The target is a CZB domain-containing protein from a Polyangiaceae bacterium.

Target sequence: MKVDDAIAAHSKWKQRLKAYVDGSSKEKLSCDVVGKDDQCDLGRWLHSNDAKKLGAKAAELIPAHAEFHRCAADIVRCADHGKKAEAESKLAMGKDFSVVSAKVVTMLSALRAIMP

Starting nanobody, numbered sequentially: QVQLVESGGGSVQAGGSLRLSCAASGNTVSSYAMGWFRQAPGKEREGVAALSSGGGFTYYADSVKGRFTVSLDNAKNTVYLQMNSLKPEDTALYYCAADEPGFDGFQLLYNPDYYWGQGTQVTVSA

A model of the two together, with the target as the first chain:
């Protein structure tokens, strides 16, 4: 797993969620699938032996990454139930998803400094 | 630009097995996150199985876990879907899809921007 790829993928989620909420996306998102932190390469890698060898920096990322997926799923659920304004609020700067997304990217950047 | 051609579909009785093939051309299949999707009549296209680019992680929808296996043959530039213990509910048009490296091989979510094959029909009779 390359950290820059994980950063790029997770950074794209804000725009994917904005497009989904706006109705401009043709993606079929499912809150049950989006909420699972083990259905992406970063999540699978974080629970691997390779990640465990990196110690606390990788271990601290696990709960932050899980929260990222929970927040994303909540936005999808709001959008699917017609709560567009609530979904937009959760995507806003300094709110739920944006806070945890920034935290994940920051922690990935710190992890990059100690990876080969 | 990668092109994908599915094959191996057909009719089979419930409990039977099929192996689907997705032959890639124009680029090396291992450079992509690869996925299998299916669409039954009147239903939306859903992800079935996926394989991460170069990383060896596999992903399965709950409805097929334990019955289907995705695999890669680099020498043949081909991805396979082995389908065992087939049920009538597995009847669908099956598509192969490829996603660019570095775009998360995350989840079995439909994305129209993937590279798509034309599909191969699988019919499972009771």
């Amino acid at each position: 797993m390359k950290v820059d790829d994980a950063i790029a993928a997770h950074s794209k989620w804000k725009q994917r969620l904005k497009a989904y909420v706006d109705g401009s996306s043709k993606e079929k998102l499912s809150c049950d699938v989006v909420g699972k932190d083990d259905q992406c390469d970063l999540g699978r890698w974080l629970h691997s032996n390779d990640a465990k060898k990196l110690g606390a920096k990788a271990a601290e990322l696990i709960p932050a990454h899980a929260e990222f997926h929970r927040c994303a799923a909540d936005i999808v659920r709001c959008a699917d139930h017609g709560k567009k304004a609530e979904a937009e609020s959760k995507l806003a700067m300094g709110k739920d998803f944006s806070v945890v997304s920034a935290k994940v990217v920051t922690m990935l950047s710190a992890l990059r400094a100690i990876m080969p | 630009q990668v092109q994908l051609v599915e094959s191996g579909g057909g009719s089979v009785q419930a409990g039977g097995s099929l192996r689907l093939s997705c032959a890639a051309s124009g680029n090396t299949v291992s450079s992509y996150a690869m996925g299998w999707f299916r669409q039954a009549p009147g239903k939306e296209r859903e992800g079935v199985a996926a394989l991460s680019s170069g990383g060896g992680f596999t992903y399965y929808a709950d409805s097929v876990k334990g019955r289907f296996t995705v695999s890669l043959d680099n020498a043949k530039n081909t991805v396979y879907l082995q389908m065992n213990s087939l049920k009538p509910e597995d009847t669908a048009l099956y598509y192969c899809a490829a996603d660019e490296p570095g775009f998360d091989g995350f989840q079995l979510l439909y994305n129209p921007d993937y590279y798509w094959g034309q599909g191969t029909q699988v019919t499972v009779s009771a």

Every structure and every effect on binding described here is a computational prediction, plausible but never measured.

Round 1 applies Y59H and Q107S to the starting nanobody, the first template. In CDR2, Y59 lies against target Q39, C40 and R44, and hydrogen-bonds to D41 and the C40 and D41 backbone. In CDR3, Q107 touches target Q39. The result is a predicted loss, and the variant cannot be placed reliably. Histidine may be too short to reproduce the tyrosine's hydrogen bonds.

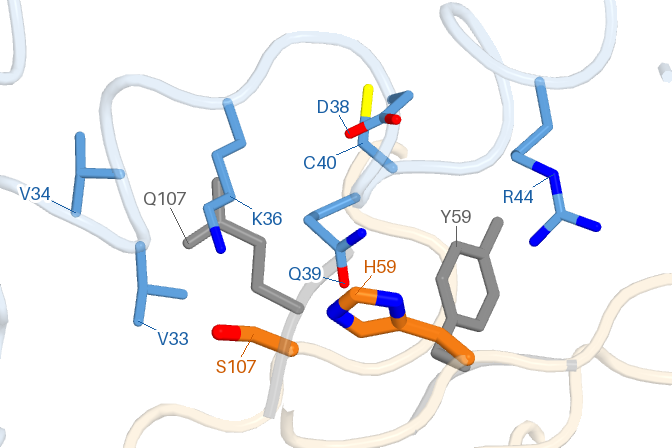
Y59H and Q107S laid onto the template's pose near target Q39, C40 and R44, with old side chains gray, new ones orange and target residues blue. Dashes in these pictures mark polar contacts in a single prediction; the text goes by what most predictions agree on, which may be fewer bonds.

Round 2 combines Y59S, F103Y, D104H and Q107I. Besides the two positions just tested, it alters F103, which rests against target K12 and R16, and D104, which sits near the like-charged target D41. A loss is predicted, with no dependable pose. Any relief of charge repulsion may be outweighed by removing the ring at 59.

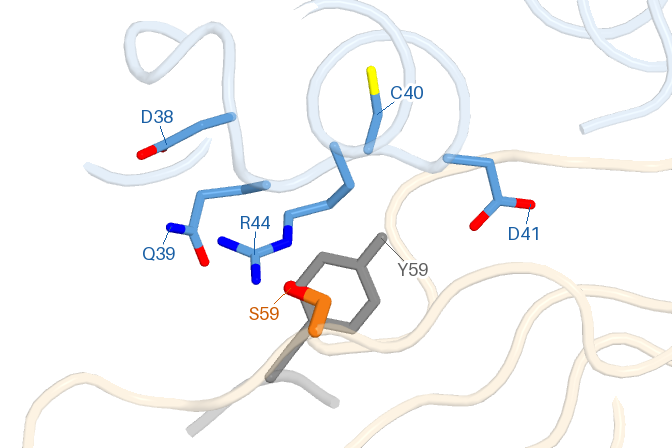
Y59S with target Q39, C40, D41 and R44.

Round 3 makes G102A, F103I, G105I and Y110F in CDR3. G102 grazes target D5, A8 and A9, and G105 grazes target Q39 and D41, while F103 meets target K12 and R16 and Y110 meets target K28. The predicted loss is large and the binding mode uncertain. Replacing two glycines could restrict the loop's shape, though the aromatic changes may also contribute.

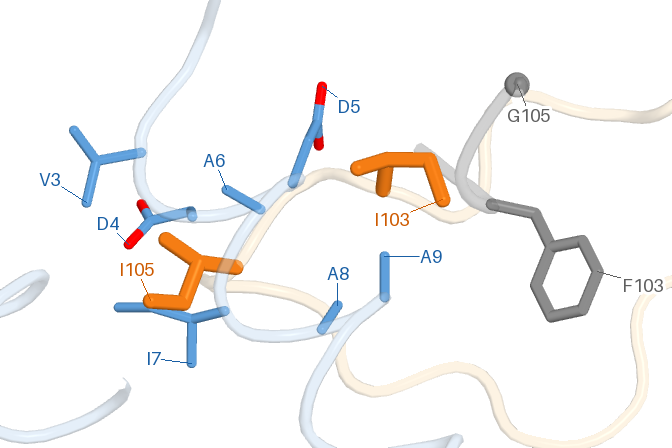
F103I and G105I laid onto the template's pose beside target D5, A8 and A9.

Round 4 pairs Q107S with Y110E, at residues touching target Q39 and K28, respectively. This gives a predicted loss and no trustworthy complex. Glutamate could in principle pair with the lysine, but it lacks the broad ring surface that a lysine's hydrocarbon stem can lie along.

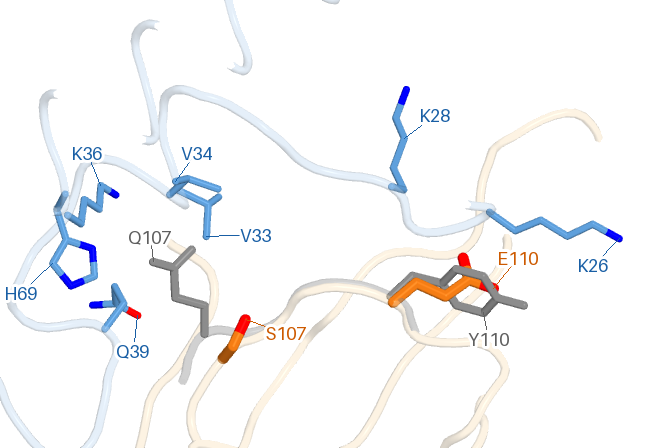
Q107S and Y110E laid onto the template's pose near target K28 and Q39.

Round 5 introduces G102R and G105E, replacing the glycines that skim target D5, A8 and A9 and target Q39 and D41. The prediction is a loss, with the pose unresolved. Long side chains may not fit here, and E105 could bring another negative charge toward target D41.

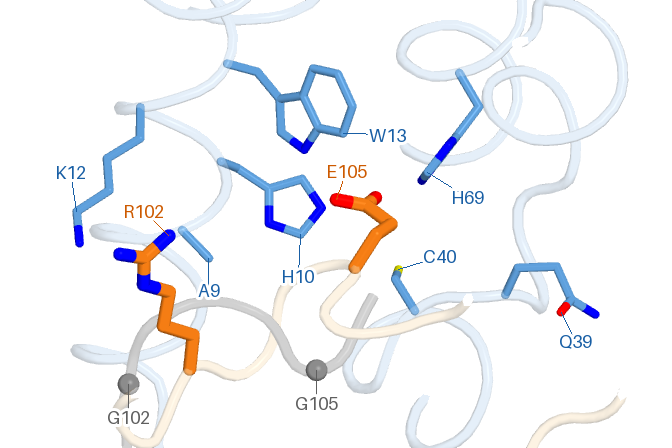
G102R and G105E laid onto the template's pose near target A9, K12 and Q39.

Round 6 tests D104T, F106Y, L109Y and N111V. D104 neighbors target D41, F106 nestles against target W13, V34 and H69, L109 covers target L29 and V33, and N111 touches target E27. A large predicted loss follows. With four CDR3 contacts disturbed and no reliable pose, the cause cannot be assigned.

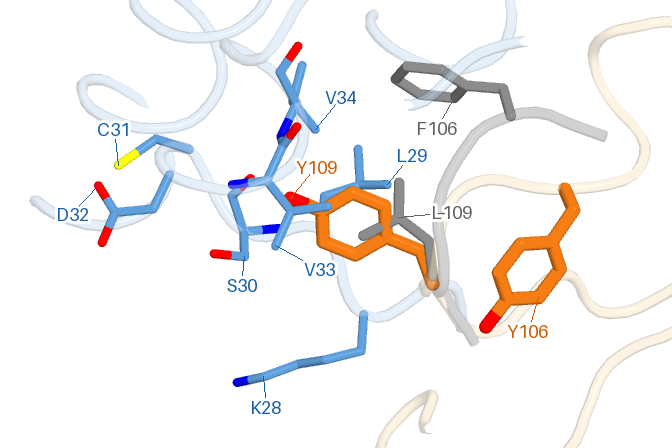
F106Y and L109Y laid onto the template's pose near target L29, V33 and V34.

Round 7 makes F57Y and L109T. F57, in CDR2, lies across target D41, R44 and W45, and L109 contacts target L29 and V33. Predicted binding is essentially unchanged, so the template stays. Y57 keeps the ring contacts and adds a hydrogen bond to the target W45 backbone, while T109 only brushes target E27, K28 and L29. The new bond may offset the lost hydrophobic contact.

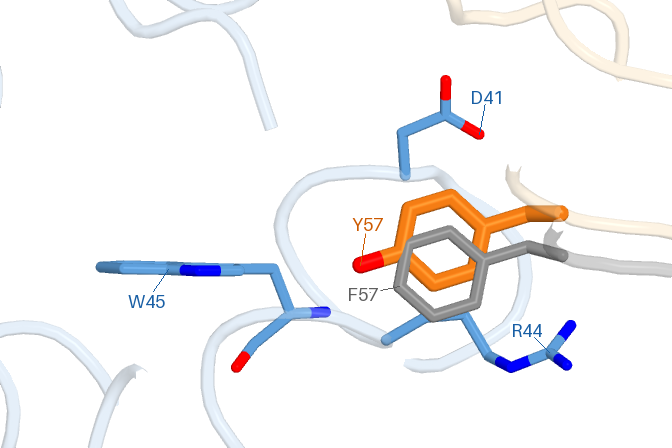
F57Y with target D41, R44 and W45.

Round 8 brings together S52D, G102A, F103R and N111F. S52, in CDR2, lightly contacts target D41, G102 skims target D5, A8 and A9, F103 lies by target K12 and R16, and N111 meets target E27. The variant shows a large predicted loss and no settled pose. Repulsion is a plausible cause, since D52 would face an aspartate and R103 two basic residues.

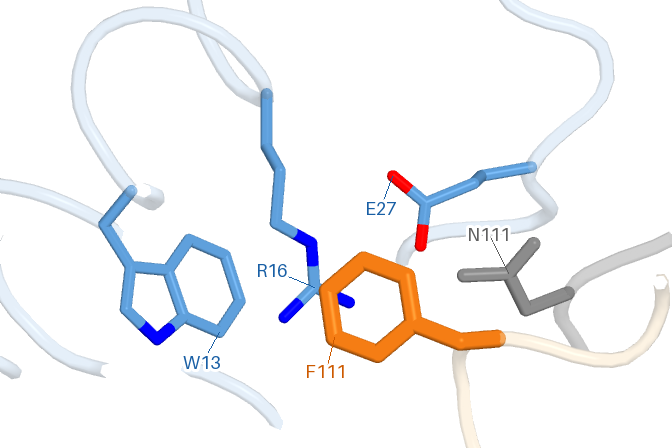
N111F laid onto the template's pose with target W13, R16 and E27.

Round 9 carries F103H, L108V, L109F and N111F. L108 has no consistent target contact, whereas F103 touches target K12 and R16, L109 target L29 and V33, and N111 target E27. Again the predicted loss is large, and the placement doubtful. All three variants with a hydrophobic residue at 111 fare badly, which may reflect a poor match with the target glutamate, although each has other mutations.

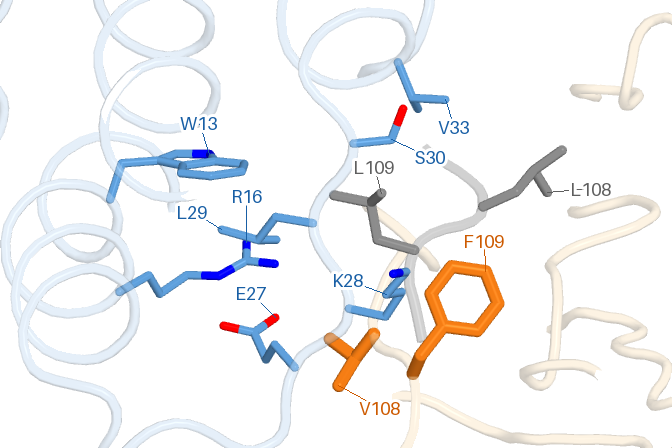
L108V and L109F laid onto the template's pose near target K28, L29 and V33.

Round 10 makes Q107E, at the residue against target Q39, and Y114F, at a CDR3 residue with no stable target contact. These modest changes produce a predicted loss and an ill-defined complex. A new negative charge may be unwelcome near the acidic target D38 and D41, but the contacts do not establish this.

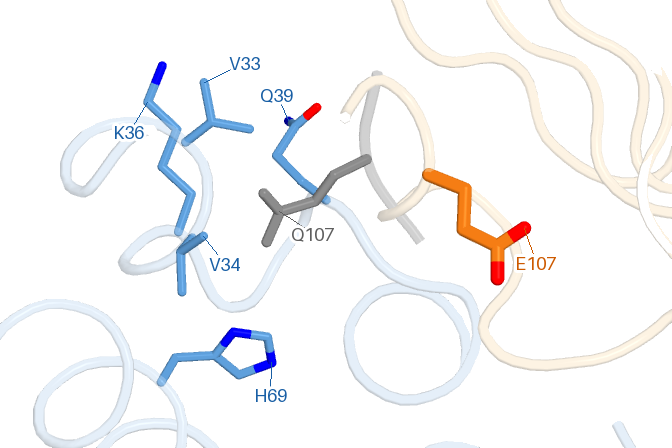
Q107E laid onto the template's pose near target V34, K36 and Q39.

Round 11 couples Y59R with F103Y. Y59 holds the hydrogen bonds to target C40 and D41, and F103 rests against target K12 and R16. The outcome is a large predicted loss, without a credible pose. Arginine at 59 would lose the aromatic ring and approach target R44, which may explain part of it.

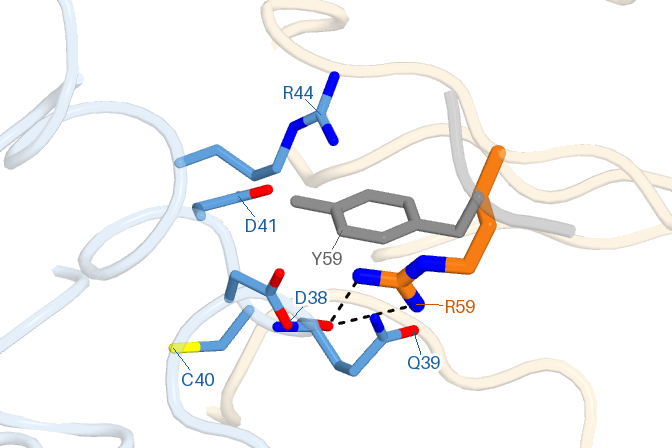
Y59R with target Q39, C40, D41 and R44.

Round 12 makes T58D and F106Y. The backbone of T58, in CDR2, hydrogen-bonds to target R44, and F106 contacts target W13, V34 and H69. The pair yields a predicted gain and becomes the template. D58 keeps the backbone bond and adds a salt bridge to target R44. Y106 now touches target V33 and forms a backbone-to-backbone hydrogen bond with target Q39.

Elsewhere, binder S52 gains a hydrogen bond to target D41, while close contacts fade between binder E44, L109 and N111 and target K28, V33 and E27, respectively. The new polar bonds probably outweigh these losses. F106Y also appeared in round 6, so it does not ensure a gain.

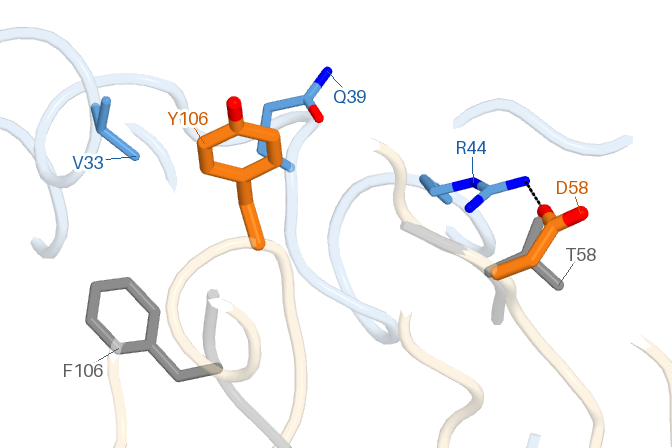
T58D and F106Y with target V33, Q39 and R44, the old binder laid onto the new pose.

Round 13 tries F57Y, D104G, Y106N and Q107L. F57 covers target D41, R44 and W45, D104 presses against the like-charged target D41, Y106 engages target V33 and Q39, and Q107 now touches target W13 and L29. A gain is predicted, and all four mutations enter the template.

The pose shifts. Y57 retains the ring contacts, G104 only skims target C40 and D41, and N106 and L107 make no consistent contact. Framework D62 gains a salt bridge to target K36, and binder L109 gains contacts with target L29 and S30. Binder S52 loses its bond to target D41, F103 leaves target R16, and P112 leaves target E27. Removing the acid beside target D41 plausibly helps, but that cannot be the whole story, because the variants in rounds 2 and 6 also removed it.

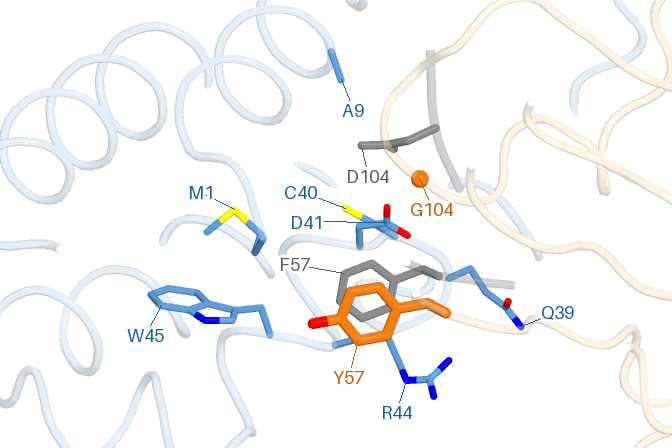
F57Y and D104G with target C40, D41, R44 and W45.

Round 14 introduces Y57E, Y59T, F103V and L108N. Y57 and Y59 together cover target Q39, C40, D41, R44 and W45. F103 now lies against target D5 and A9, and L108 grazes target V33 and Q39. The predicted loss is large, and no reliable pose emerges. Stripping three aromatic rings likely removes much of the contact surface, and E57 may also repel target D41.

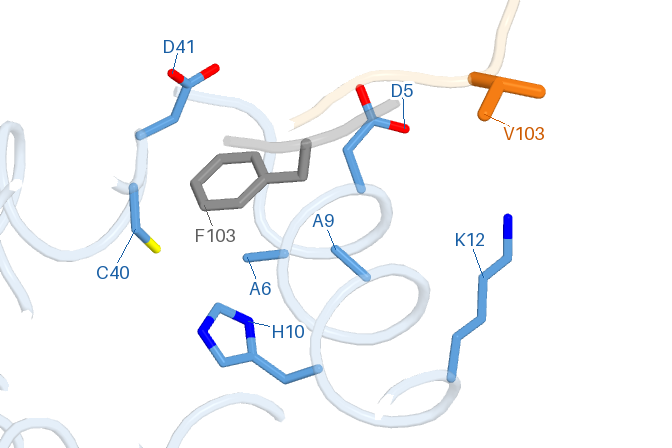
F103V laid onto the template's pose near target D5, A9 and K12.

Round 15 makes Y57F, L109A, Y110H and P112A. Y57 sits over target D41, R44 and W45, and L109 over target L29, S30 and V33. Y110 lies along target K28, sharing a backbone hydrogen bond with it, and P112 touches target K26. A large loss is predicted, leaving the pose uncertain. Since phenylalanine at 57 served in earlier templates, shrinking three CDR3 side chains is the likelier cause.

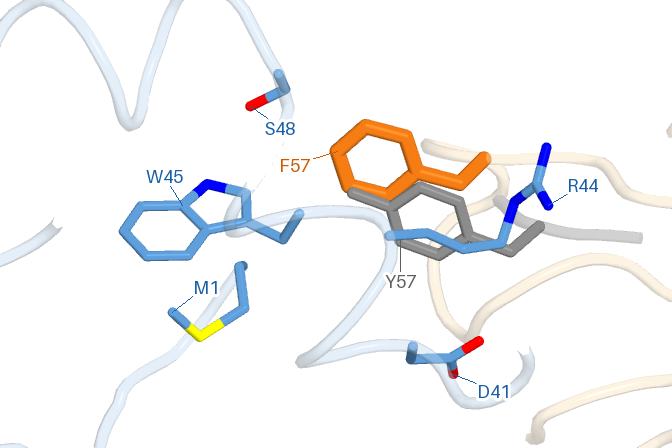
Y57F with target D41, R44 and W45.

Round 16 tests Y57W and L109W, at the residues covering target D41, R44 and W45 and target L29, S30 and V33. Neither gain nor loss is predicted, and the template is retained. W57 touches the same three residues. W109 reaches target W13, E27, L29, V33 and V34 and hydrogen-bonds to E27. Both sites seem to accommodate a larger ring, but the contacts do not explain why the added surface brings no benefit.

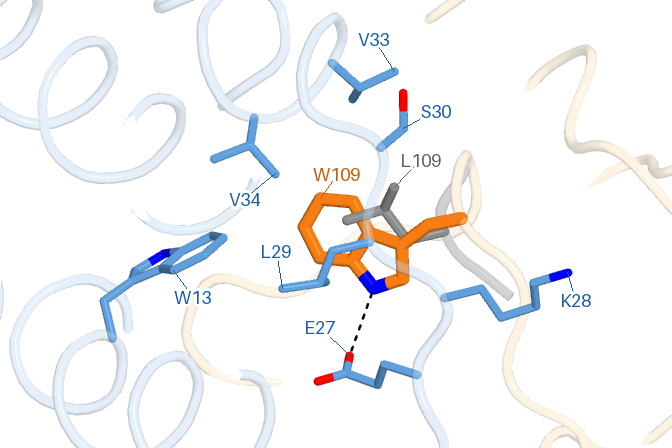
L109W with target W13, E27, L29, V33 and V34.

Round 17 makes G102P and L109M. G102 has no consistent target contact in this template, and L109 rests against target L29, S30 and V33. The result is a predicted gain, and both mutations are carried forward. P102 lightly contacts target A8, while M109 keeps leucine's contacts and extends to target V34. Flexible methionine may fit this hydrophobic patch more closely, and proline may stiffen CDR3 in a useful shape, but their effects are not separated.

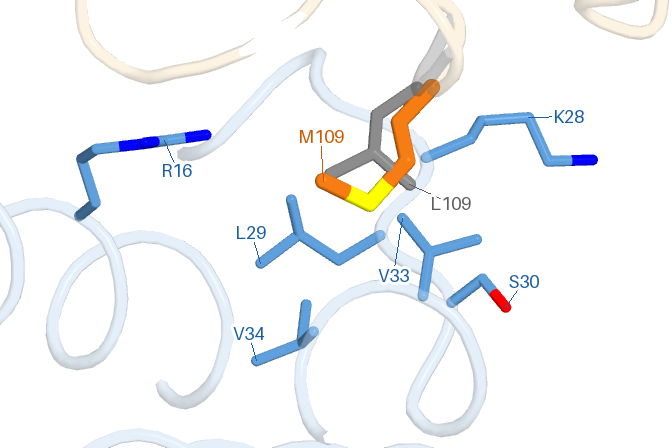
L109M with target L29, S30, V33 and V34.

Round 18 applies S30G, Y57F, D58T and P102G. Binder S30, in CDR1, makes no stable contact. Y57 covers target D41, R44 and W45, D58 forms its salt bridge and backbone bond with target R44, and P102 grazes target A8. This gives a predicted loss, and the template stands. G30 stays out of contact, F57 keeps the ring contacts, and G102 brushes target D5. T58 retains only the backbone bond, and binder D113 loses a salt bridge to target K26. Losing two salt bridges, perhaps with a looser loop, is a reasonable explanation.

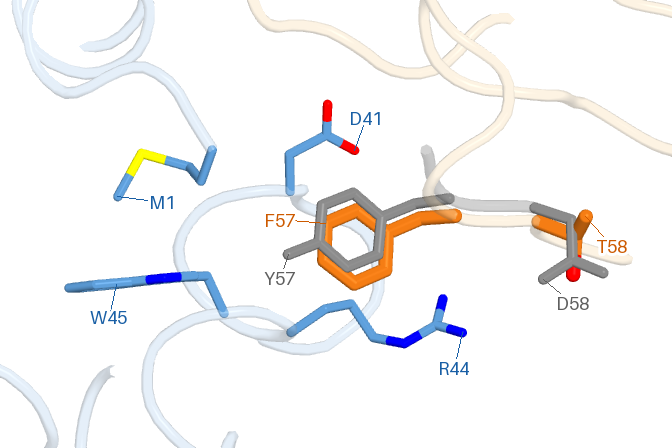
Y57F and D58T with target D41, R44 and W45.

The best design overall is the round 17 template, which carries F57Y, T58D, G102P, D104G, F106N, Q107L and L109M. It represents a large predicted gain over the start, with moderate confidence in the modelled interface.

Final sequence: QVQLVESGGGSVQAGGSLRLSCAASGNTVSSYAMGWFRQAPGKEREGVAALSSGGGYDYYADSVKGRFTVSLDNAKNTVYLQMNSLKPEDTALYYCAADEPPFGGNLLMYNPDYYWGQGTQVTVSA

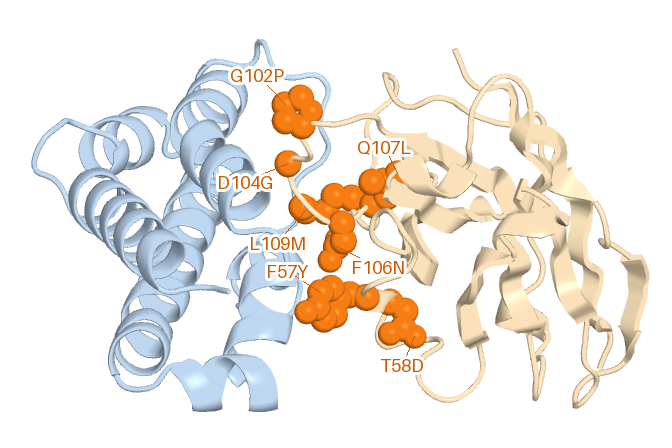
The whole final complex, with the target pale blue, the binder pale orange and side chains that differ from the start as orange spheres.

The predictions favor a binder that grips two neighboring target surfaces. Against target Q39 to W45, CDR2 supplies an aromatic ring at 57, an aspartate at 58 to pair with target R44, and a tyrosine at 59 to hydrogen-bond with target C40 and D41. In the final model, binder N106 adds a bond to the target Q39 backbone. Against target K26 to V34, CDR3 supplies a hydrophobic residue at 109, with methionine in the best design though threonine and tryptophan appear tolerated, followed by Y110, N111 and P112 along target K28, E27 and K26. Acidic binder residues E44, D62 and D113 pair with target K28, K36 and K26, although binder K65 remains near the like-charged target K36.

The predictions disfavor replacing binder Y59, F103, G105, Y110 or N111, since every variant that does so loses, even though F103 is not among the final model's main contacts. They also argue against acidic side chains aimed at target D41 and basic ones aimed at target K12, R16 or R44. Every round changes several residues at once, so these preferences are inferred from combinations.